Editing an antibody Fv against a protein-tyrosine-phosphatase from Edaphobacter modestus

Target phosphatase: MLFVCEHGNVKSLMAASYFNQLAQELRLPFRAVSRGIAPDSTTVPPAIIQGLRADGFDVSSFHPSAVTSSDVSASQRVITIGTVLPVDAQLASAQPKIEQWNDVPPASVGYGATRDSLKRHIKELVEQLDKR

Starting Fv: VH: DVQLQESGPSLVKPSQTLSLTCSVTGDSVSNRGASWIRKFPGNRLEYMGYVSRTEATGYNPSLKSRISITRDTSKNQYYLDLNSVTTEDTATYYCANLFLSYWGQGTLVTVSA VL: DIVLTQSPATLSVTPGNSVSLSCRASQSVGVELHWYQQKSHESPRLLIKYASILASGIPSRFRGRGRGTRFRLSINSVETEDFGMYFCQQSENLLTTFGGGTKLEIK

Predicted complex (target, then binder):
Amino acid sequence: MLFVCEHGNVKSLMAASYFNQLAQELRLPFRAVSRGIAPDSTTVPPAIIQGLRADGFDVSSFHPSAVTSSDVSASQRVITIGTVLPVDAQLASAQPKIEQWNDVPPASVGYGATRDSLKRHIKELVEQLDKR
Amino acid sequence: DVQLQESGPSLVKPSQTLSLTCSVTGDSVSNRGASWIRKFPGNRLEYMGYVSRTEATGYNPSLKSRISITRDTSKNQYYLDLNSVTTEDTATYYCANLFLSYWGQGTLVTVSA
Amino acid sequence: DIVLTQSPATLSVTPGNSVSLSCRASQSVGVELHWYQQKSHESPRLLIKYASILASGIPSRFRGRGRGTRFRLSINSVETEDFGMYFCQQSENLLTTFGGGTKLEIK
Repeated sequence: MLFVCEHGNVKSLMAASYFNQLAQELRLPFRAVSRGIAPDSTTVPPAIIQGLRADGFDVSSFHPSAVTSSDVSASQRVITIGTVLPVDAQLASAQPKIEQWNDVPPASVGYGATRDSLKRHIKELVEQLDKR
Repeated sequence: DVQLQESGPSLVKPSQTLSLTCSVTGDSVSNRGASWIRKFPGNRLEYMGYVSRTEATGYNPSLKSRISITRDTSKNQYYLDLNSVTTEDTATYYCANLFLSYWGQGTLVTVSA
Repeated sequence: DIVLTQSPATLSVTPGNSVSLSCRASQSVGVELHWYQQKSHESPRLLIKYASILASGIPSRFRGRGRGTRFRLSINSVETEDFGMYFCQQSENLLTTFGGGTKLEIK
């Protein structure tokens, strides 16, 4: 699973964290990674570290990476969160259509609203994978 | 298009094992998990537990020593076994998908001597 | 263990009037709170998912709201088909729990 947001250190990192926790709990054979279109920092913002720590995740050592065509081609599913993949990355997809989550509020408006939206999306995604 | 249908005995004697089947049509149990829920005569719902598509299970702690939830992919069925039943286990039993968005019709099981 | 407390236990209403049902969680569940309706001799039916999202096919007279530990289900202009049991359910944990229910009955 590949989650991609603009910078790779907020929404996609939160999504990957919640996905991996639920997949582990259900013993599903899926793992998620987080990437950015254009990372603007080498670290995770302190507010995001703090919020994810309250949910039991330690992301303090995470460093965002720009998405590559290799990341896309290696992934069973690619989800964009409030962004669009570069054209060359889109062509690398094994999926005919890349899933887009365009209704996730930015964390700057409120961490809780972003968290709640992403957790809902993750549950819906895992339910879809459970139908595979 | 997915349908769930519970089946099994309507009457079970105390101390016996209650065994129920959930038959699935419109999809394969190899692709999905399931949940079992029961409703007591007083209209109280109790979540009993789940099985994932990789056979990971979780059980309500109040039932943990008595309950088993399994599946058979060749028969496209989920199963509930509840050991050592008492009259307090009299309820309508439901199977549902893992996240409870759709449910079977339910089957009433009475535990009586 | 997340305990859900529903109030009132029974609510009597004349059709055409509006009602509100309460669900309280013993700890925060964010928006992981769902509402079900169960009429006599029927299976539970999902009404509201994630506190406020109307499930498919559910009339717009149903509305959910809340976050954290306090949630409400509102029914605007109750119809005769709305009488029955209403349950809240939390999914913050994979081993989910239900509230004790509210019986909506004709006054």

The site joined two stretches of the target. One ran from a helix into a loop, offering hydrophobic L22, L26, L28 and F30 beside E25 and R27. The other was a highly charged helix bearing R115, D116, K119, R120, K123, E124, E127 and D130 along with nonpolar V126 and L129, followed by K131 and R132.

Binder residues are marked HC (heavy chain) or LC (light chain) and numbered sequentially along each chain. All structures and binding effects here were predicted by computer, and none was measured in a laboratory. Each candidate was made from and compared with the baseline, the best design up to that point.

1. LC N93K changed a CDR-L3 asparagine that had no stable contact with the target. The edit was predicted to make the Fv bind better. The lysine found no lasting partner either, so contacts did not explain the gain. This candidate became the baseline.

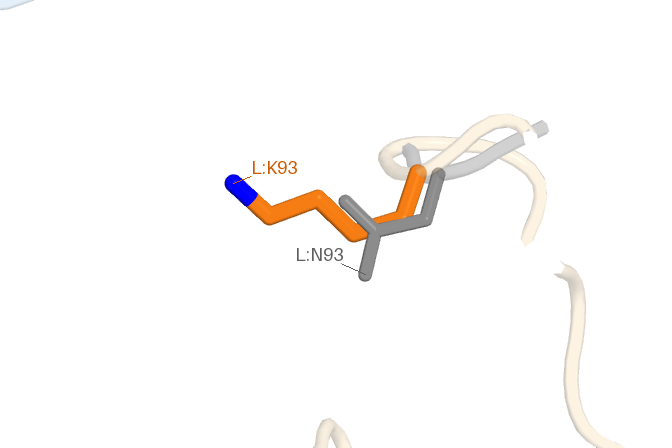
LC N93K, with the old side chain gray and the new one orange; target residues, blue in close-ups, were too distant to draw. Here and below, any dashes link polar atoms that lie close in one sampled model; the discussion ignores those that don't recur across predictions.

2. HC G33S added a side chain to a CDR-H1 glycine that grazed target D130. The computed verdict on binding was neutral. The serine made no consistent contact, while HC R32 came against target K131 and LC L94 against target L22 and E25. These shifts brought no clear advantage, and the baseline stood.

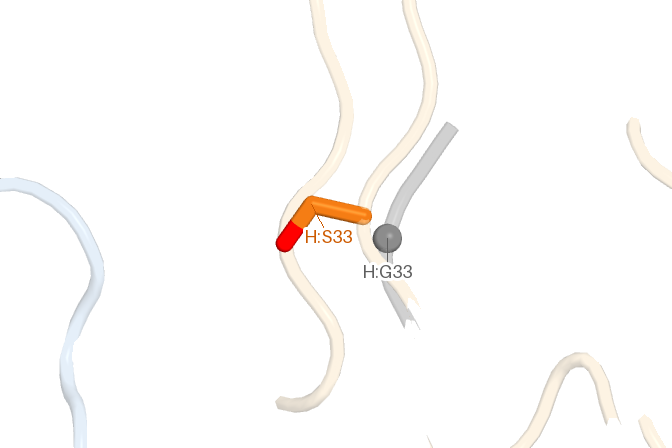
HC G33S, with no target residue near enough to draw.

3. LC Y50H replaced a CDR-L2 tyrosine that lay against target R120. Versus the baseline, this candidate was predicted to be a much weaker binder, and it was dropped. Histidine still met R120, and CDR-H1 even gained contacts with target D130, K131 and R132, so the loss had no obvious source. Possibly the smaller ring was a poorer surface for the arginine.

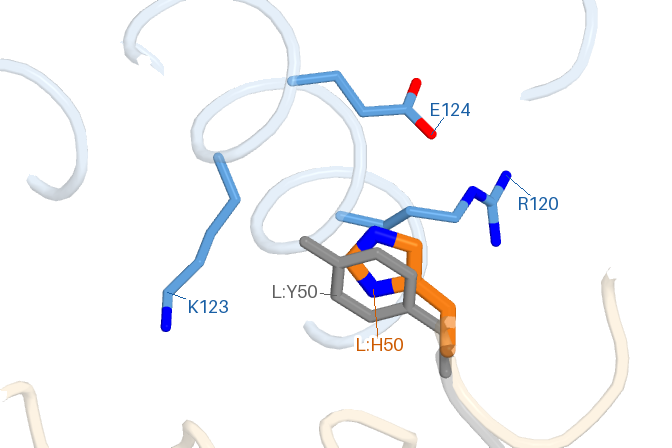
LC Y50H beside target R120, K123 and E124.

4. LC E32Y replaced a CDR-L1 glutamate that rested on target K123 and formed a salt bridge with it. In the model, the edit appeared highly detrimental to binding and was discarded. The Fv could not be placed reliably, leaving its new contacts unknown. A bulky ring may have fitted badly where a flexible polar side chain had met the lysine.

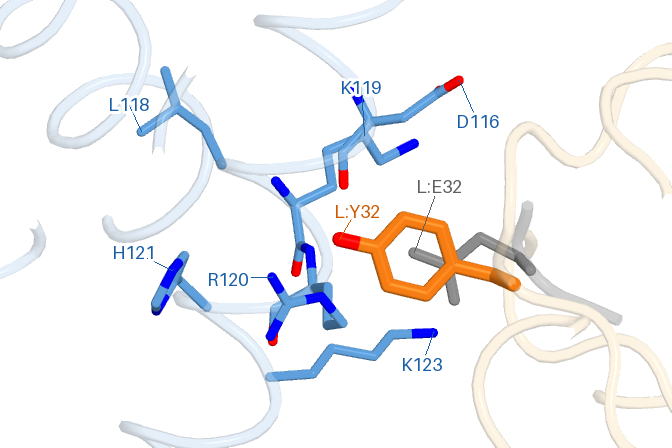
LC E32Y laid onto the earlier design's pose, near target D116, K119, R120 and K123.

5. HC T54G removed the side chain of a CDR-H2 threonine that hydrogen-bonded to the backbone of target L26 and R27 and leaned on R27. With this edit, predicted binding improved. Glycine only brushed those residues, but neighbouring HC E55 gained a backbone hydrogen bond to target R27. Glycine's flexibility may have let the two loops settle together. This candidate became the baseline.

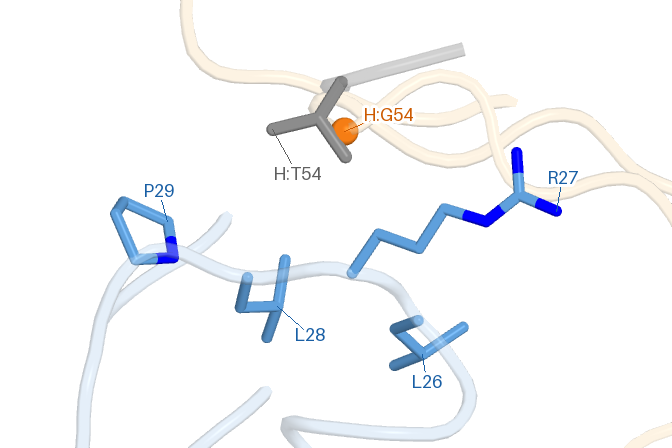
HC T54G beside target L26, R27, L28 and P29.

6. HC A34W enlarged a CDR-H1 alanine that had no persistent target contact. Following the edit, the Fv was expected to bind about as strongly as before. Tryptophan did not engage the target either, which probably limited its effect, although the bond from HC E55 to target R27 was lost. The baseline was retained.

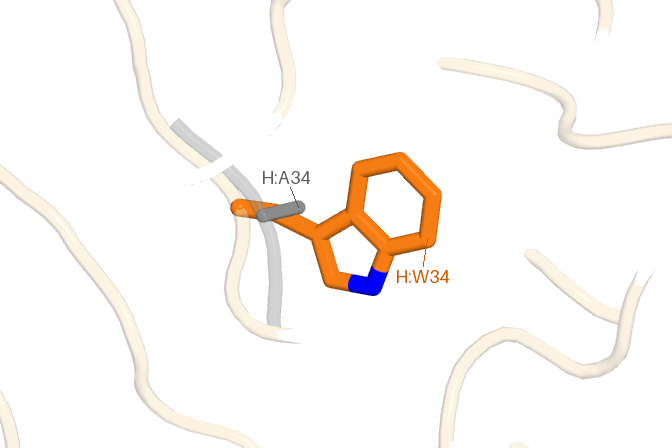
HC A34W, with no target residue within drawing distance.

7. LC E92G removed a CDR-L3 glutamate that formed salt bridges with target R115 and K119. The edit made little difference to predicted binding and was not kept. Glycine lost these bridges, but LC E32 gained one with target K119, perhaps compensating. Exposed salt bridges also often contribute little, because water competes for the charges.

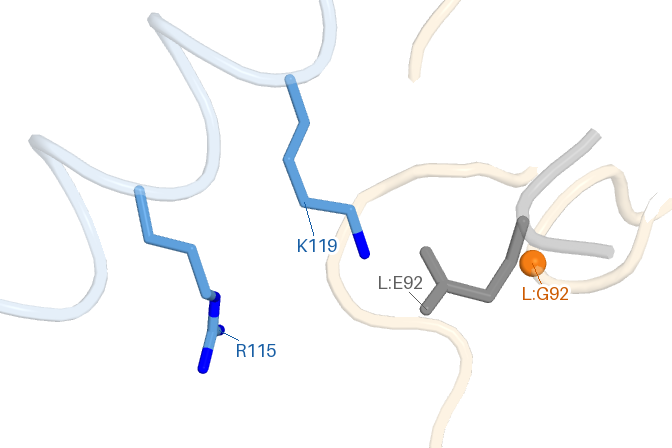
LC E92G beside target R115 and K119.

8. HC S101R and LC E32Q came together. The CDR-H3 serine had hydrogen-bonded to target E127, and the glutamate had paired with target K123. The computed verdict on binding was favorable. Arginine lay along E127 and formed a salt bridge, while glutamine held K123 through a hydrogen bond. HC F99 also gained contact with target D130, and LC Y50 with target K123. A closer fit along the helix may have helped, but neither edit could be credited alone. Both entered the baseline.

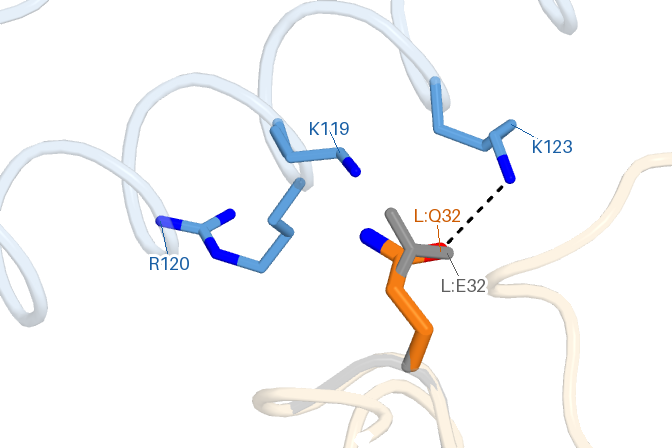
LC E32Q beside target K119, R120 and K123.

9. HC N31D was paired with LC L94S. The CDR-H1 asparagine had skimmed target L129, D130 and K131, and the CDR-L3 leucine had nestled against target L22 and L26. Versus the baseline, the candidate was predicted to bind far more weakly and was set aside. Aspartate only grazed target D130 and K131, serine scarcely reached target E25, and HC R32 lost its contact with K131. Lost hydrophobic packing was a likely cause, though a new negative charge near D130 could have contributed.

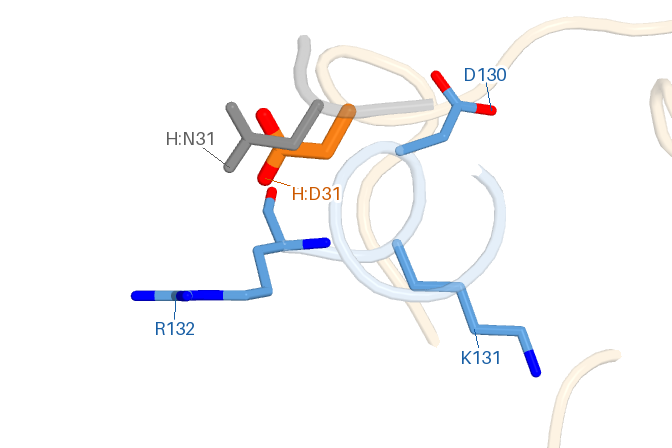
HC N31D beside target D130, K131 and R132.

10. HC L98F changed a CDR-H3 leucine that sat against target L26. The edit appeared inconsequential for modelled binding. Phenylalanine kept that contact, and LC L94 gained one with target E25. Either large nonpolar side chain seemed able to cover L26, and the baseline kept its leucine.

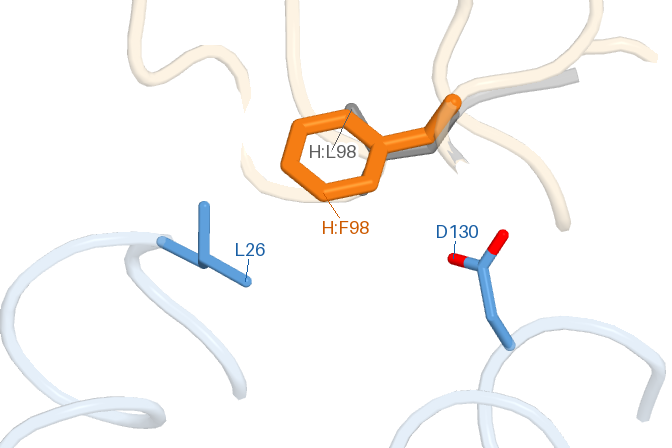
HC L98F beside target L26 and D130.

11. LC L94Q put a polar amide in place of the leucine touching target L22 and L26. With this edit, predicted binding weakened sharply, and the baseline stood. No dependable arrangement of the complex emerged. Together with the earlier candidate carrying serine here, this suggested that the target's leucines needed a hydrophobic partner.

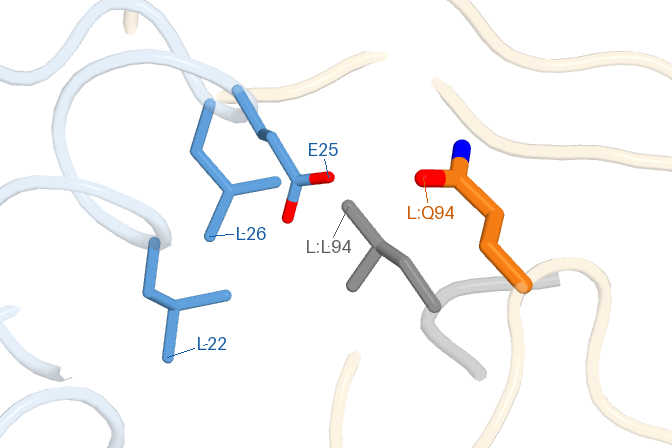
LC L94Q laid onto the earlier design's pose, near target L22, E25 and L26.

12. HC L98T exchanged the CDR-H3 leucine on target L26 for threonine. Following the edit, the Fv was expected to bind much more weakly, so it was not carried forward. Its position on the target was uncertain. Threonine, shorter and more polar than leucine or phenylalanine, probably could not cover L26 as they had.

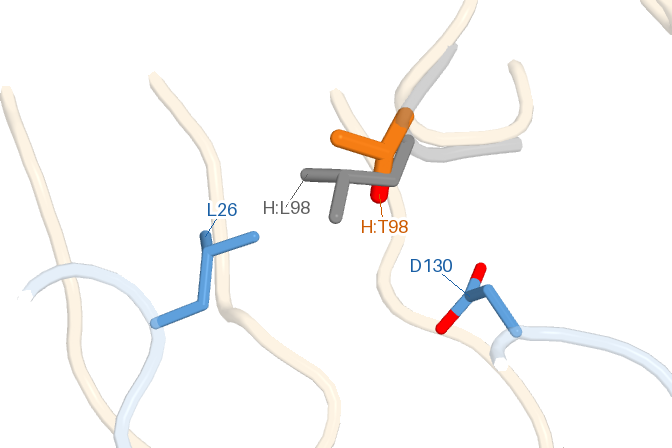
HC L98T laid onto the earlier design's pose, near target L26 and D130.

13. HC L98N and HC R101K changed the leucine on target L26 and the arginine bridging to target E127. The pair made predicted binding far worse and was rejected. No trustworthy pose was available for reading contacts. A polar amide facing L26 was a plausible cause, but this candidate alone could not separate the edits.

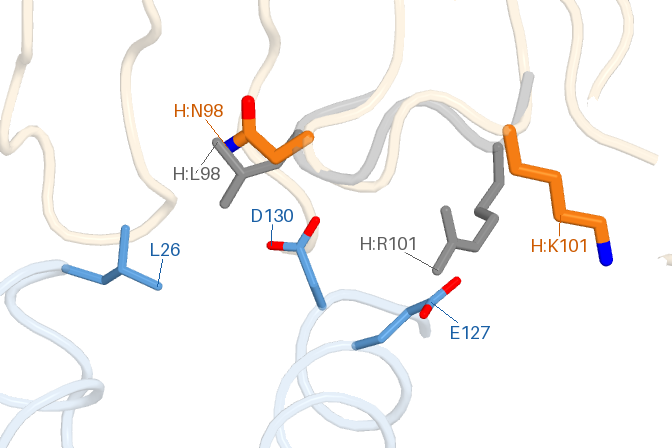
HC L98N and HC R101K laid onto the earlier design's pose, near target L26, E127 and D130.

14. HC R101K alone replaced the arginine paired with target E127. The computed verdict on binding was neutral, leaving the baseline in place. Lysine lost the salt bridge and sat near the like charge of target K131, apparently at little cost. This pointed to HC L98N as the main liability in the preceding candidate.

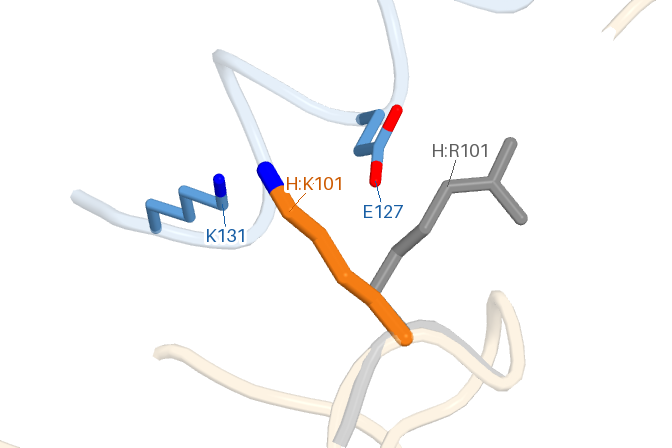
HC R101K beside target E127 and K131.

15. HC N31S and HC R101S changed the asparagine that skimmed target L129, D130 and K131 and the arginine on target E127. Versus the baseline, this was predicted to be about as good a binder, and it was not adopted. HC S31 brushed target D130, HC S101 hydrogen-bonded to E127, and HC F99 lost contact with D130. The arginine's salt bridge again seemed dispensable.

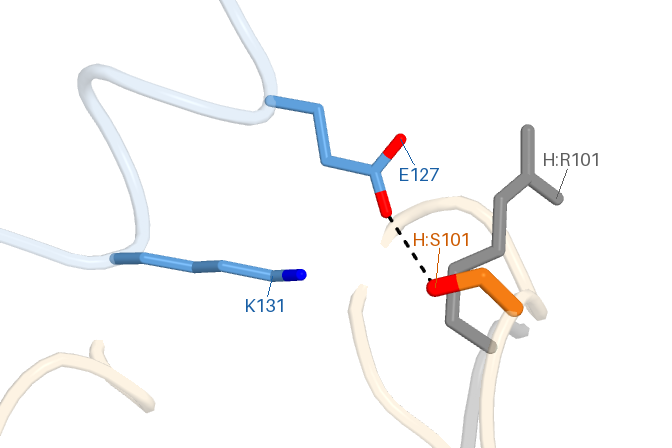
HC R101S beside target E127 and K131.

16. HC L98N and HC F99V altered the leucine on target L26 and the adjacent phenylalanine, which spanned target V126, E127 and D130. The edits appeared severely detrimental to modelled binding and were discarded. The complex could not be modelled with confidence. CDR-H3 had probably lost too much nonpolar surface, although the valine's own share was unknown.

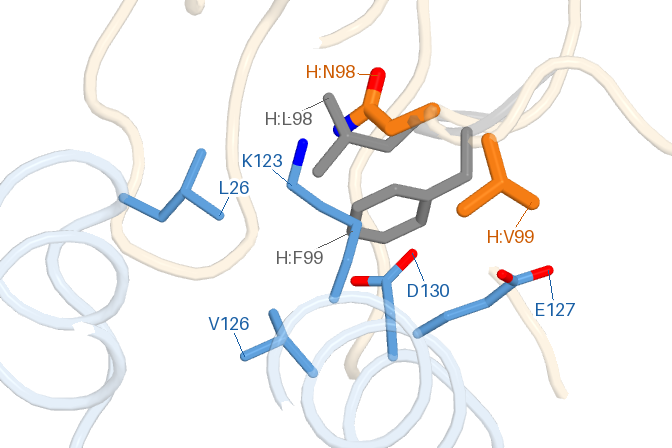
HC F99V and HC L98N laid onto the earlier design's pose, near target L26, K123, V126, E127 and D130.

17. HC R32K replaced a CDR-H1 arginine that hydrogen-bonded to the backbone of target D130 and rested on target K131. With this edit, predicted binding held steady. Lysine made only glancing contact with target D130, K131 and R132, suggesting that the arginine's closer contacts had added little. The baseline was unchanged.

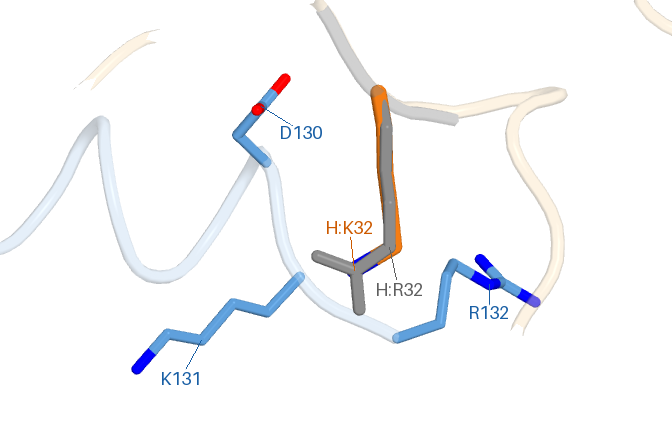
HC R32K beside target D130, K131 and R132.

The best design was candidate 8, carrying HC T54G, HC S101R, LC E32Q and LC N93K. It was predicted to bind far better than the starting Fv, and its interface was modelled with confidence.

Final Fv: VH: DVQLQESGPSLVKPSQTLSLTCSVTGDSVSNRGASWIRKFPGNRLEYMGYVSRGEATGYNPSLKSRISITRDTSKNQYYLDLNSVTTEDTATYYCANLFLRYWGQGTLVTVSA VL: DIVLTQSPATLSVTPGNSVSLSCRASQSVGVQLHWYQQKSHESPRLLIKYASILASGIPSRFRGRGRGTRFRLSINSVETEDFGMYFCQQSEKLLTTFGGGTKLEIK

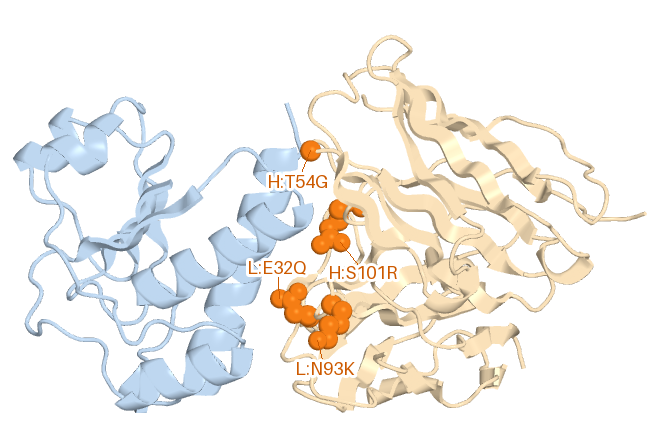
The whole final complex, with the target pale blue, the binder pale orange and side chains that differ from the start as orange spheres.

Overall, the predictions favored hydrophobic cover for target L22 and L26: leucine at LC 94, and leucine or phenylalanine at HC 98. Every candidate with a polar residue at either position fared far worse. HC F99 extended this surface toward target V126 but was never edited alone. Beside the target loop at R27, glycine was preferred to threonine at HC 54.

Along the charged helix, the predictions favored tyrosine over histidine at LC 50, against target R120. Target K123 suited a flexible polar partner at LC 32, with glutamine or glutamate accepted and tyrosine strongly disfavored. Individual salt bridges seemed less important, since LC E92 could be lost and HC 101, facing target E127, tolerated lysine or, in a paired edit, serine. Lysine was preferred at LC 93 for no visible reason. The changes to avoid, on these predictions, were polar residues over the target's leucine patch, histidine against its R120 and a bulky ring at LC 32.